# A minibinder against hydrogenase maturation factor HypA

The target is hydrogenase maturation factor HypA from an Archaeoglobi archaeon.

Target sequence: MHEYSVAYQIYETLKNVISEREDVKRVRKVSLEIGELTMINPEQLEFCFRAIISDDELMSSAELEIEMKKAEVECGRCGRIDEPIMGIFICPKCGGTLKISGGRDLIIKSVDLEVES

Starting binder sequence: QPAAFRIPVVEIEPLSPRRERLWLGLRLGLDATEEQRERFREALRRAVREAFRSGSRARTEVAIQ

Predicted structure:
């Protein structure tokens, strides 16, 4: 996934949200959760996002807060697997199949707004 | 097995007299079609508009856990 395209989608989504309210003075913070399996580099994403918002009067000073989220990995025989995933979907303990849940999403958690009185 | 559809739920949390936090919980459809994105954006705009019109009242059961 190209981080610029992702940053632009975030920007476009937020523009649609804040356009529904006429008293927004500025966006102060955007909080994201990014799953580790999205393969999105958070530093690169922030760089792209800052470039995109630099010309937007409402968003140009917004802070971007990113929380990286791990996938939940479970073996039907061995239970939860805490080791990092290396692209192999086989349990390191028993050779069984791993069930992987979560970690595939990018979520816009919240937006902090400064509003007119 | 029903599909897990979630209507966008927007909650406004006052932080200070001039600052608010808009809770969105919005999953981006990184692999969605443009048509799916448009439908989702419209639903989101509607939910946001309703939340702004009704003020900062919590309208979901998912407040703080």
């Amino acid at each position: 996934m190209h981080e610029y395209s992702v940053a632009y989608q975030i920007y476009e989504t937020l523009k649609n949200v804040i356009s529904e309210r006429e008293d927004v003075k500025r966006v102060r913070k955007v909080s994201l959760e990014i799953g580790e399996l999205t393969m999105i580099n958070p530093e690169q994403l922030e760089f792209c996002f800052r470039a995109i918002i630099s010309d937007d009067e409402l968003m140009s000073s917004a802070e971007l807060e990113i929380e990286m989220k791990k996938a939940e990995v479970e073996c039907g025989r061995c239970g939860r697997i805490d080791e990092p995933i290396m692209g192999i979907f086989i349990c390191p303990k028993c050779g069984g199949t791993l069930k992987i849940s979560g970690g595939r999403d990018l979520i816009i958690k919240s937006v902090d707004l400064e509003v007119e009185s | 097995q029903p599909a897990a559809f979630r209507i966008p739920v927007v909650e406004i949390e006052p932080l200070s007299p001039r600052r608010e936090r808009l809770w969105l919980g919005l999953r981006l459809g990184l692999d969605a079609t443009e048509e799916q994105r448009e439908r989702f954006r419209e639903a989101l705009r509607r939910a946001v508009r309703e939340a702004f019109r009704s003020g900062s009242r919590a309208r979901t059961e998912v407040a703080i856990q």

All structures and effects described here come from computational prediction, and none has been confirmed by experiment.

## The paired strands and the flanking helix

The first candidate is Gly25Asp/Glu42Arg. Binder Gly25 lies in a strand and hydrogen-bonds through its backbone to target Ile108 and Lys109, while Glu42, in the binder's helix, has no steady contact. The predicted effect is neutral, and neither substitution is kept. Asp25 retains the backbone bonds and adds a salt bridge to Lys109, Arg42 stays clear of the target, and binder Arg41 pairs with target Glu12. The new ion pairs may only repay the cost of removing water from their charges.

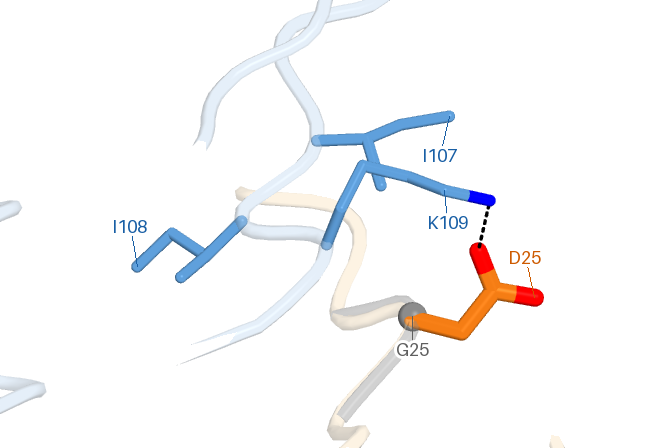
Gly25Asp is shown beside target Ile107, Ile108 and Lys109, with the old residue gray, the new one orange and the target blue. Dashes in these pictures mark polar contacts in a single prediction; the discussion ignores those that don't recur across predictions.

Phe52Leu alters a helix residue that rests against target Glu20 and Arg21. Predicted affinity holds steady, so Phe52 stays. Leucine touches only Arg21, but binder Leu22, Leu24 and Arg49 gain packing on target Val111, Val17 and Glu20, respectively, which may compensate.

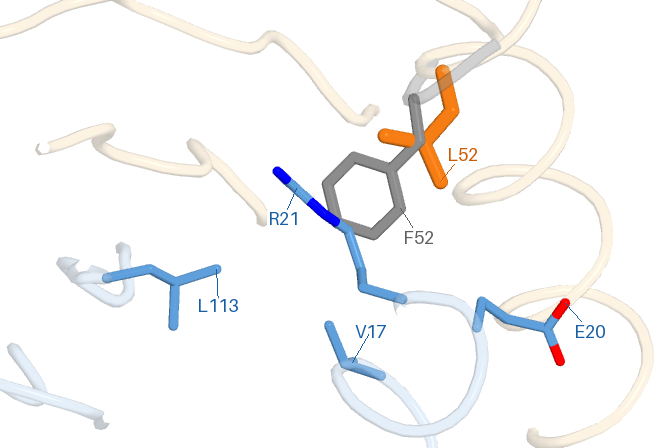
Phe52Leu is shown with target Val17, Glu20 and Arg21.

Binder Arg19, a strand residue, lies against target Arg28 despite their like charges. Arg19His ties with the starting design by the score and is not adopted. Histidine packs on target Arg28 and Glu114 without the repulsion, which suggests that the close charges cost little.

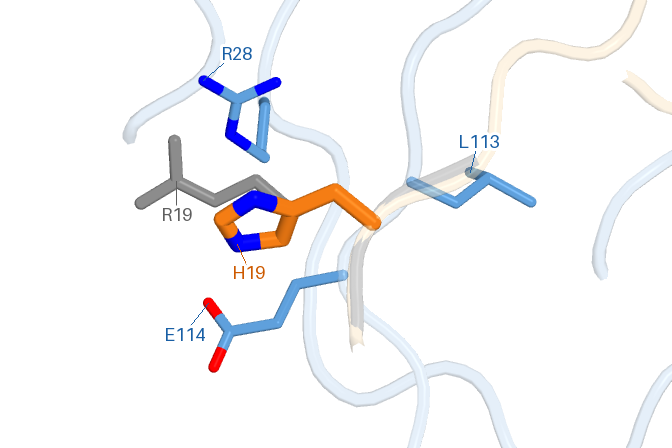
Arg19His is shown with target Arg28 and Glu114.

Arg19Phe replaces the same neighbor of target Arg28 with a nonpolar ring. It is computed to be strongly unfavorable, and the binder can no longer be placed with confidence. Since histidine is tolerated, lost charge alone is an unlikely cause; this site may need some polarity.

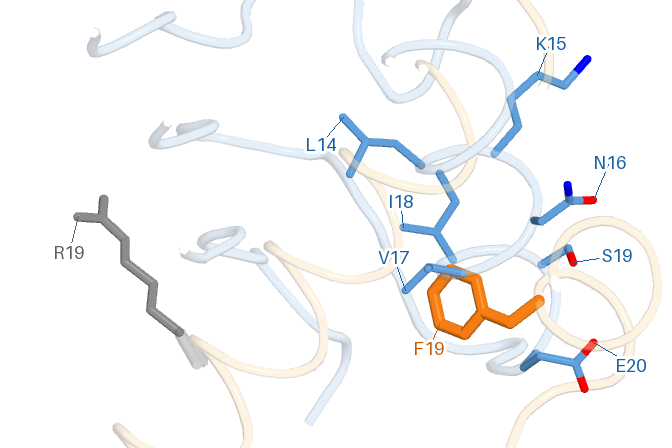
The Arg19Phe variant is laid onto the earlier design's pose, with target residues Leu14 to Glu20 drawn.

Leu26Ala shortens a strand residue that both packs on target Ile108 and bonds to its backbone. Predicted affinity rises, making this the best design so far. Ala26 keeps the hydrogen bond but gives up the packing. Elsewhere, binder Arg49 settles against target Glu20, and the binder's own Glu20 slips off target Val115. The contacts do not clearly explain the gain, though a smaller side chain may let the strand sit more comfortably.

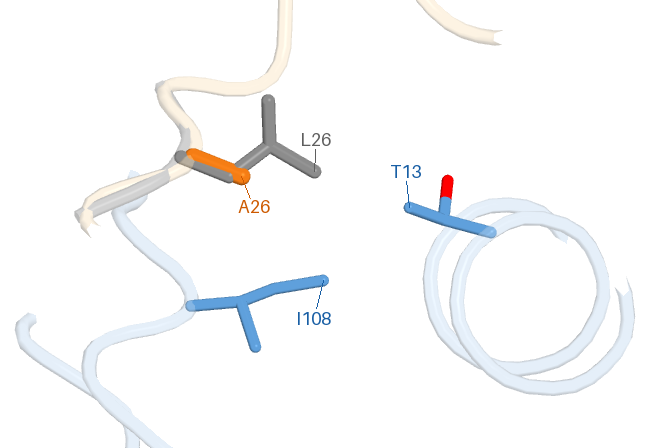
Leu26Ala is shown with target Thr13 and Ile108.

Binder Arg21, on the strand bearing Arg19, forms a salt bridge with target Asp112, packs on it and Ser110, and lies near Lys29. Arg21Tyr is predicted to destabilize the complex severely. Tyrosine touches only Asp112, the binder shifts, and its Val48 and Phe52 lose contact with target Glu20. The salt bridge probably helps hold the strand in position.

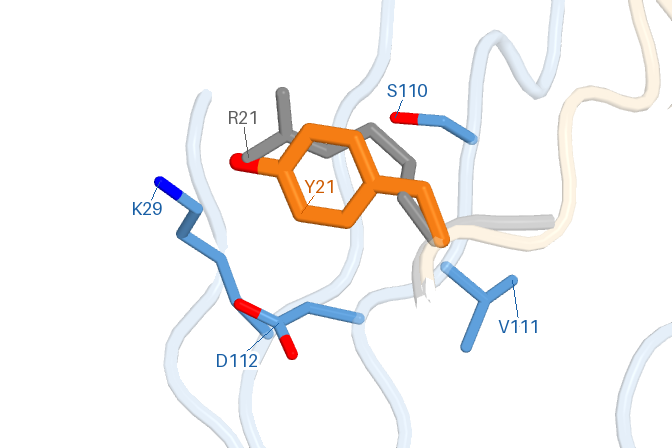
Arg21Tyr is shown with target Lys29, Ser110 and Asp112.

Next along the strand, binder Leu22 makes a backbone hydrogen bond to target Val111. With Leu22Thr, predicted affinity falls sharply and no reliable arrangement emerges. Threonine generally suits strands, so the trouble may be the loss of hydrophobic bulk that supports the binder's fold or the interface.

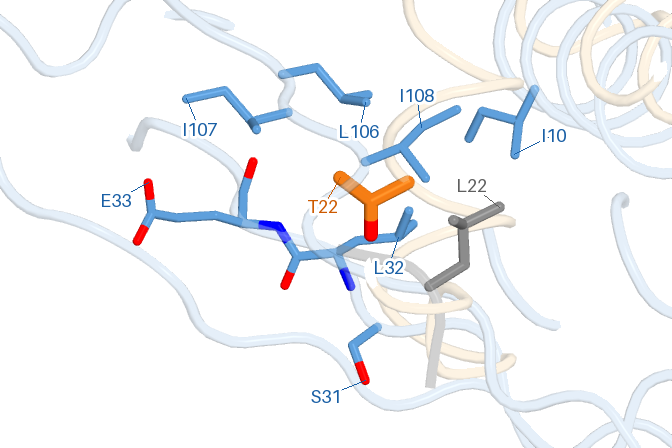
The Leu22Thr variant is laid onto the earlier design's pose, with target Ile10, Leu32 and Ile108 among the residues drawn.

Gly25Pro/Ala26Leu changes the residues whose backbones pair with target Ile108 and, for Gly25, Lys109. The candidate is far inferior by the score. Leu26 keeps its hydrogen bond, but Pro25 only grazes target Ile107 to Lys109, and binder Arg45 and Arg49 lose a salt bridge and packing, respectively, with target Glu20. Proline lacks the amide hydrogen used in strand pairing, which probably compounds the cost of undoing Leu26Ala.

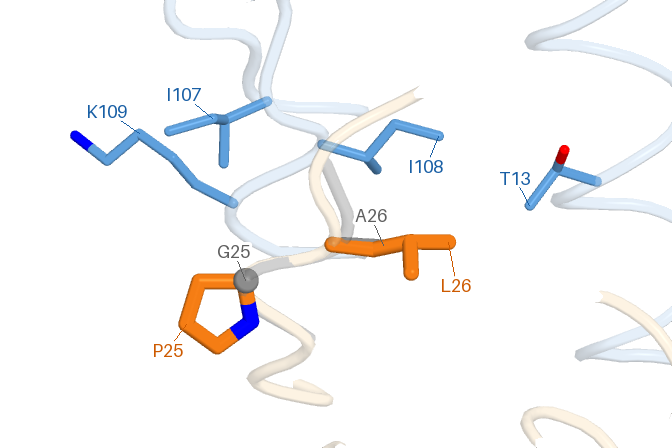
Gly25Pro/Ala26Leu is shown with target Thr13, Ile108 and Lys109.

## Loops, strand edges and the helix end

Arg18Glu reverses the charge of a loop residue that bonds through its backbone to target Val115. The predicted effect is strongly negative, leaving the binder's position uncertain. Arg18 forms a salt bridge with target Glu114 in the starting design, so a glutamate may be repelled by this acidic end of the target's strand.

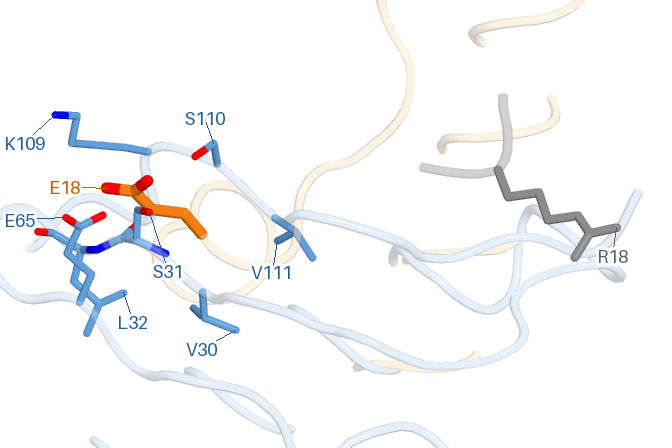
The Arg18Glu variant is laid onto the earlier design's pose, with target Ser31, Lys109 and Ser110 among the residues drawn.

Leu15Ile/Gly25Ile combines a change at a strand residue that merely brushes target Asp112 with another at the glycine paired to target Ile108 and Lys109. The combination is computed to be unfavorable. Ile15 remains peripheral, while Ile25 keeps the backbone bonds and adds packing on Lys109. These contacts do not account for the decline, and either substitution could be responsible.

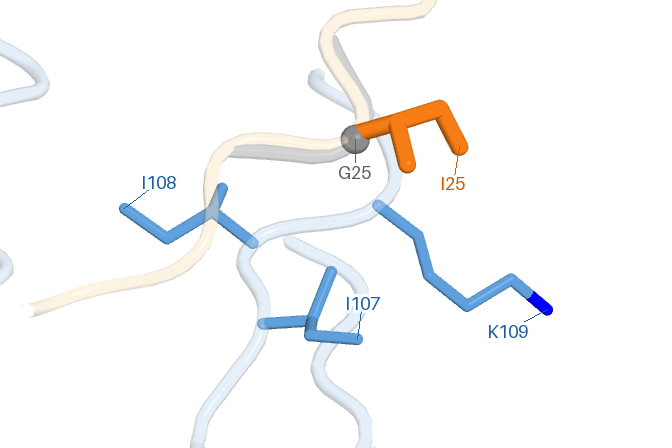
Gly25Ile is shown with target Ile107, Ile108 and Lys109.

Gly25Pro/Leu30Gly alters that glycine along with a loop leucine that packs on target Val6 and Thr38. Predicted affinity falls. Pro25 again forfeits the backbone bonds and Gly30 has no lasting contact, although binder Glu20 regains its packing on target Val115. Both losses plausibly contribute.

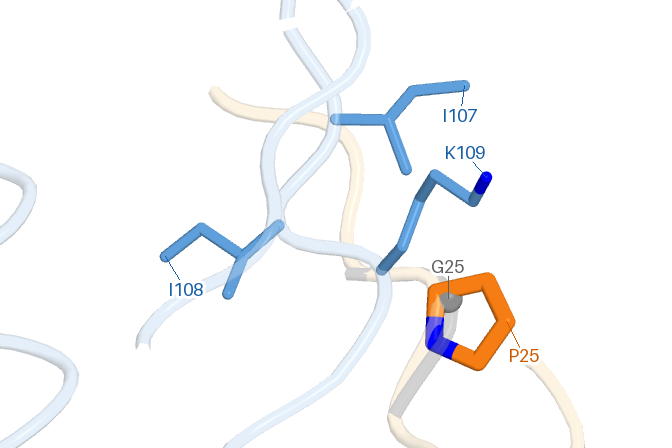
Gly25Pro is shown with target Ile107, Ile108 and Lys109.

Phe52Leu returns, now in the design carrying Ala26, where the phenylalanine still touches target Glu20 and Arg21. The computed effect is again negligible, and Phe52 is retained. Leucine keeps only the Arg21 contact, while binder Leu22 gains packing on target Val111. An aromatic ring seems dispensable here.

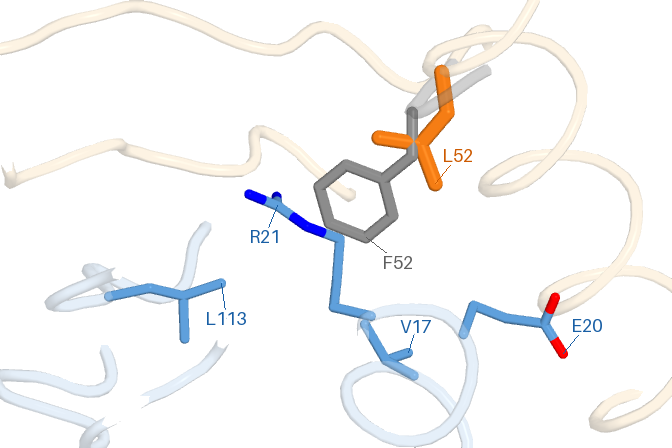
Phe52Leu is shown in the Ala26 design with target Val17, Glu20 and Arg21.

## Side chains facing the target's helix and strand

In Glu20Leu/Arg41Gln, the binder's outgoing Glu20 has a salt bridge to target Arg21 and a backbone bond to target Leu113, and its helix residue Arg41 has a hydrogen bond to target Asn16 involving the backbone. The pair is predicted to stabilize the complex, and both substitutions enter the best design so far. Leu20 keeps the backbone bond and trades the salt bridge for packing on Leu113. Gln41 hydrogen-bonds to target Thr13 and Asn16 and packs on Thr13. Each side chain seems well matched to its neighbors, nonpolar in one case and polar in the other, but their contributions cannot be separated.

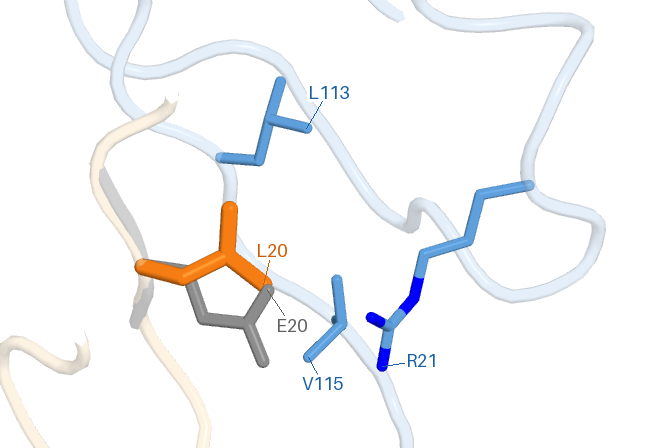
Glu20Leu is shown with target Arg21, Leu113 and Val115.

Leu30Ile/Glu61Arg changes the loop leucine, now touching target Val6, Thr38 and Leu106, and a residue with no stable target contact. This candidate is superior by the score, and both substitutions are carried forward. Ile30 packs on target Thr38 and Arg104 and gains a backbone hydrogen bond to Arg104, while Arg61 stays out of the interface. Binder Trp23 and Leu24 gain packing on target Lys109 and Ile108, respectively, as Leu24 leaves target Val17 and binder Leu28 stops packing on target Ile10 and Leu106. Isoleucine's preference for an extended backbone may prolong the strand pairing, although an indirect effect of Arg61 is possible.

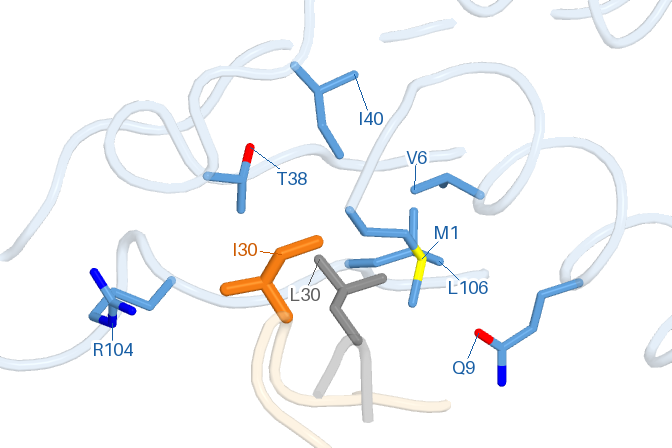
Leu30Ile is shown with target Val6, Thr38, Arg104 and Leu106.

Leu20Glu/Arg37Trp reverts the leucine that packs on target Leu113 and replaces a helix arginine resting on target Gln9. The predicted effect is negative. Binder Glu20 recovers its salt bridge to target Arg21 but loses the Leu113 packing, and Trp37 touches target Gln9 and Glu12. Binder Leu28 gains nonpolar contacts, while Leu22, Trp23 and Leu24 each lose some. The result fits a preference for leucine at position 20, though the tryptophan may share the blame.

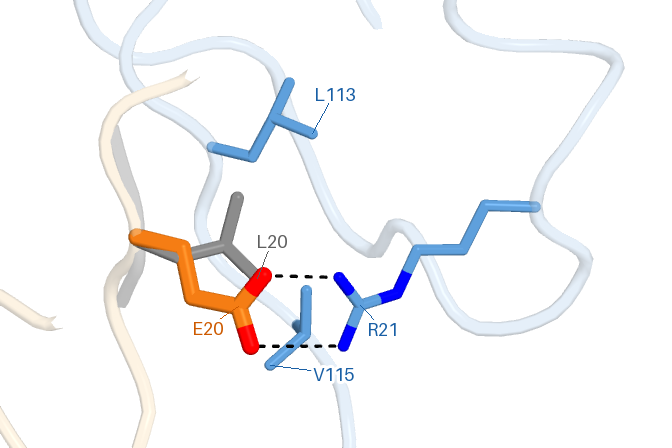
Leu20Glu is shown with target Arg21, Leu113 and Val115.

Leu28His affects a strand residue whose only steady contact is now a backbone bond to target Leu106. It is computed to be highly unfavorable. Histidine keeps that bond and packs on target Gln9 and Leu106. Binder Ile30, however, loses its bond to target Arg104 while gaining contact with Ile40, and binder Trp23 and Leu24 lose their recently acquired packing. A polar ring probably fits poorly near target Ile10, Leu106 and Ile108.

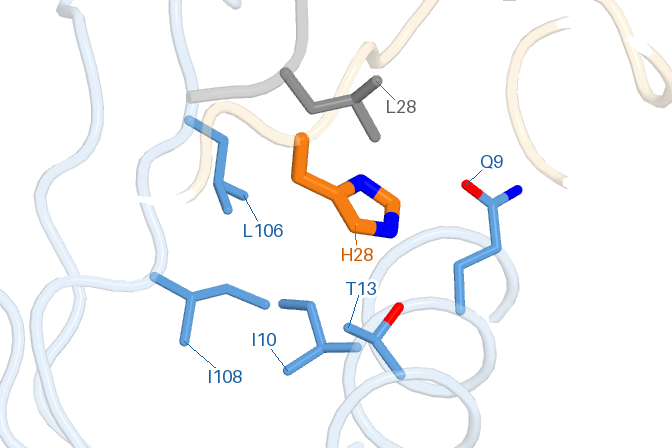
Leu28His is shown with target Gln9, Ile10, Leu106 and Ile108.

Leu24Tyr/Asp31Thr changes two loop residues. Binder Leu24 packs on target Ile108 and Val111 and bonds to the backbone of Lys109, while Asp31 forms a salt bridge with target Arg104. Predicted affinity drops steeply, and the complex has no dependable structure. Tyrosine may crowd the nonpolar patch and threonine cannot supply the charge, so either could be the cause.

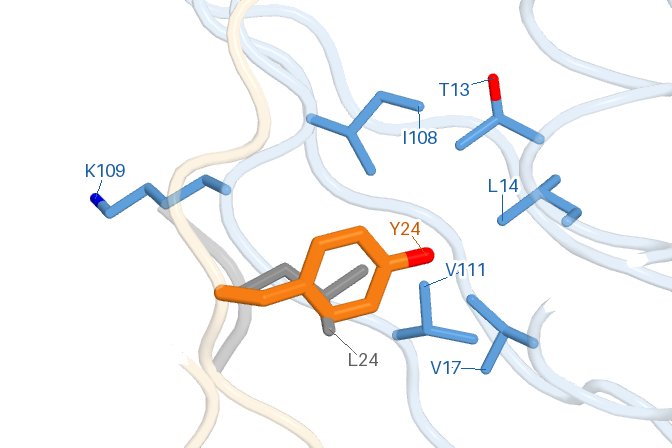
Leu24Tyr is shown with target Val17, Ile108, Lys109 and Val111.

Arg19Gln/Phe52Tyr replaces the binder arginine that lies near target Arg28 and packs on Glu114, along with the phenylalanine that rests on target Arg21. The candidate is predicted to destabilize the complex greatly, and its placement becomes uncertain. Both positions have tolerated another residue, and no contacts are available to explain the difference.

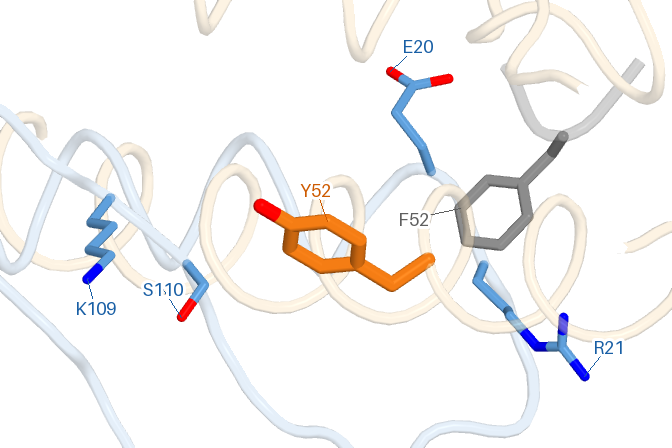
The variant containing Phe52Tyr is laid onto the earlier design's pose, with target Glu20, Arg21, Lys109 and Ser110 drawn.

Leu20Trp enlarges the binder side chain that packs on target Leu113. By the score, it is greatly inferior to the best design so far. Tryptophan keeps the backbone bond but packs on target Arg21 and Val115 instead. Binder Leu28 gains nonpolar contacts, whereas Trp23 and Leu24 lose packing and Ile30 loses its bond to target Arg104. The ring is probably too large for the space beside Leu113, disturbing the fit along the strands.

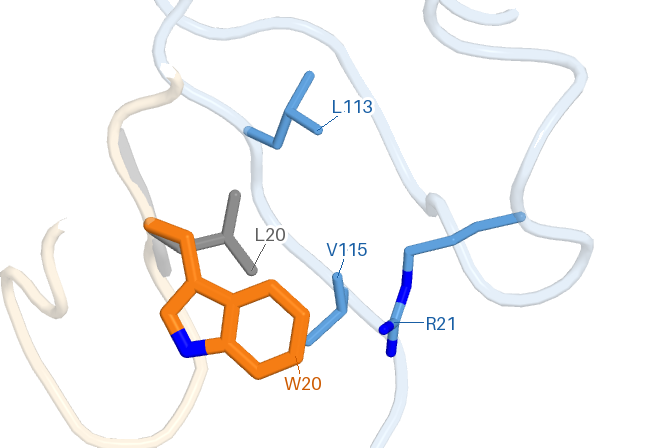
Leu20Trp is shown with target Arg21, Leu113 and Val115.

## The complete interface

The best design overall carries Glu20Leu/Leu26Ala/Leu30Ile/Arg41Gln/Glu61Arg. It is far superior to the starting design by the score, and its interface is predicted with confidence.

Final binder sequence: QPAAFRIPVVEIEPLSPRRLRLWLGARLGIDATEEQRERFQEALRRAVREAFRSGSRARTRVAIQ

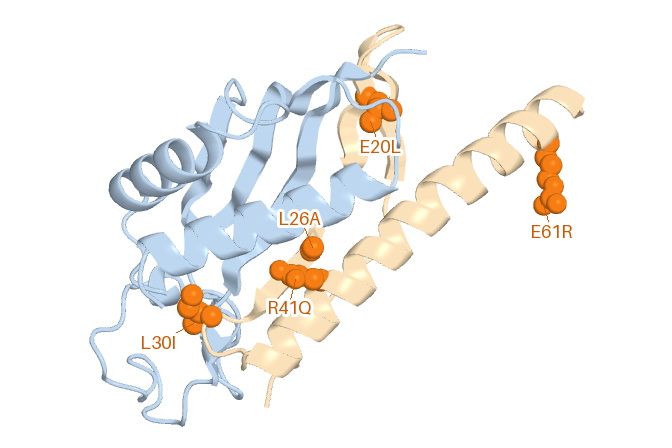
The final complex is shown with the target pale blue, the binder pale orange and the side chains that differ from the start as orange spheres.

The predictions favor a binder that pairs its backbone with the target from Arg104 to Val115, using binder positions 18, 20, 22, 24 to 26, 28 and 30. Along this stretch they favor medium-sized aliphatic side chains, namely leucine at 20, 22, 24 and 28 and isoleucine at 30, with a small alanine at 26. Glycine serves at 25, where aspartate also appears tolerated.

Charged residues border this core: binder Arg21 meets target Asp112, Arg27 meets Asp105, and Asp31 meets Arg104. The binder's helix covers the target's, with Gln41 on Thr13, Leu44 and Val48 on Val17, and Arg45 and Arg49 on Glu20, although Arg27 and these last four residues are never varied. Position 19 accepts arginine or histidine, and position 52 phenylalanine or leucine.

The predictions disfavor glutamate at 18, phenylalanine at 19, tryptophan at 20, tyrosine at 21, and the polar threonine at 22 or histidine at 28. Proline at 25 is also suspect, though it appears only alongside other substitutions. An added contact does not by itself raise predicted affinity; the favored side chains are those that appear to fit while leaving the backbone pairing intact.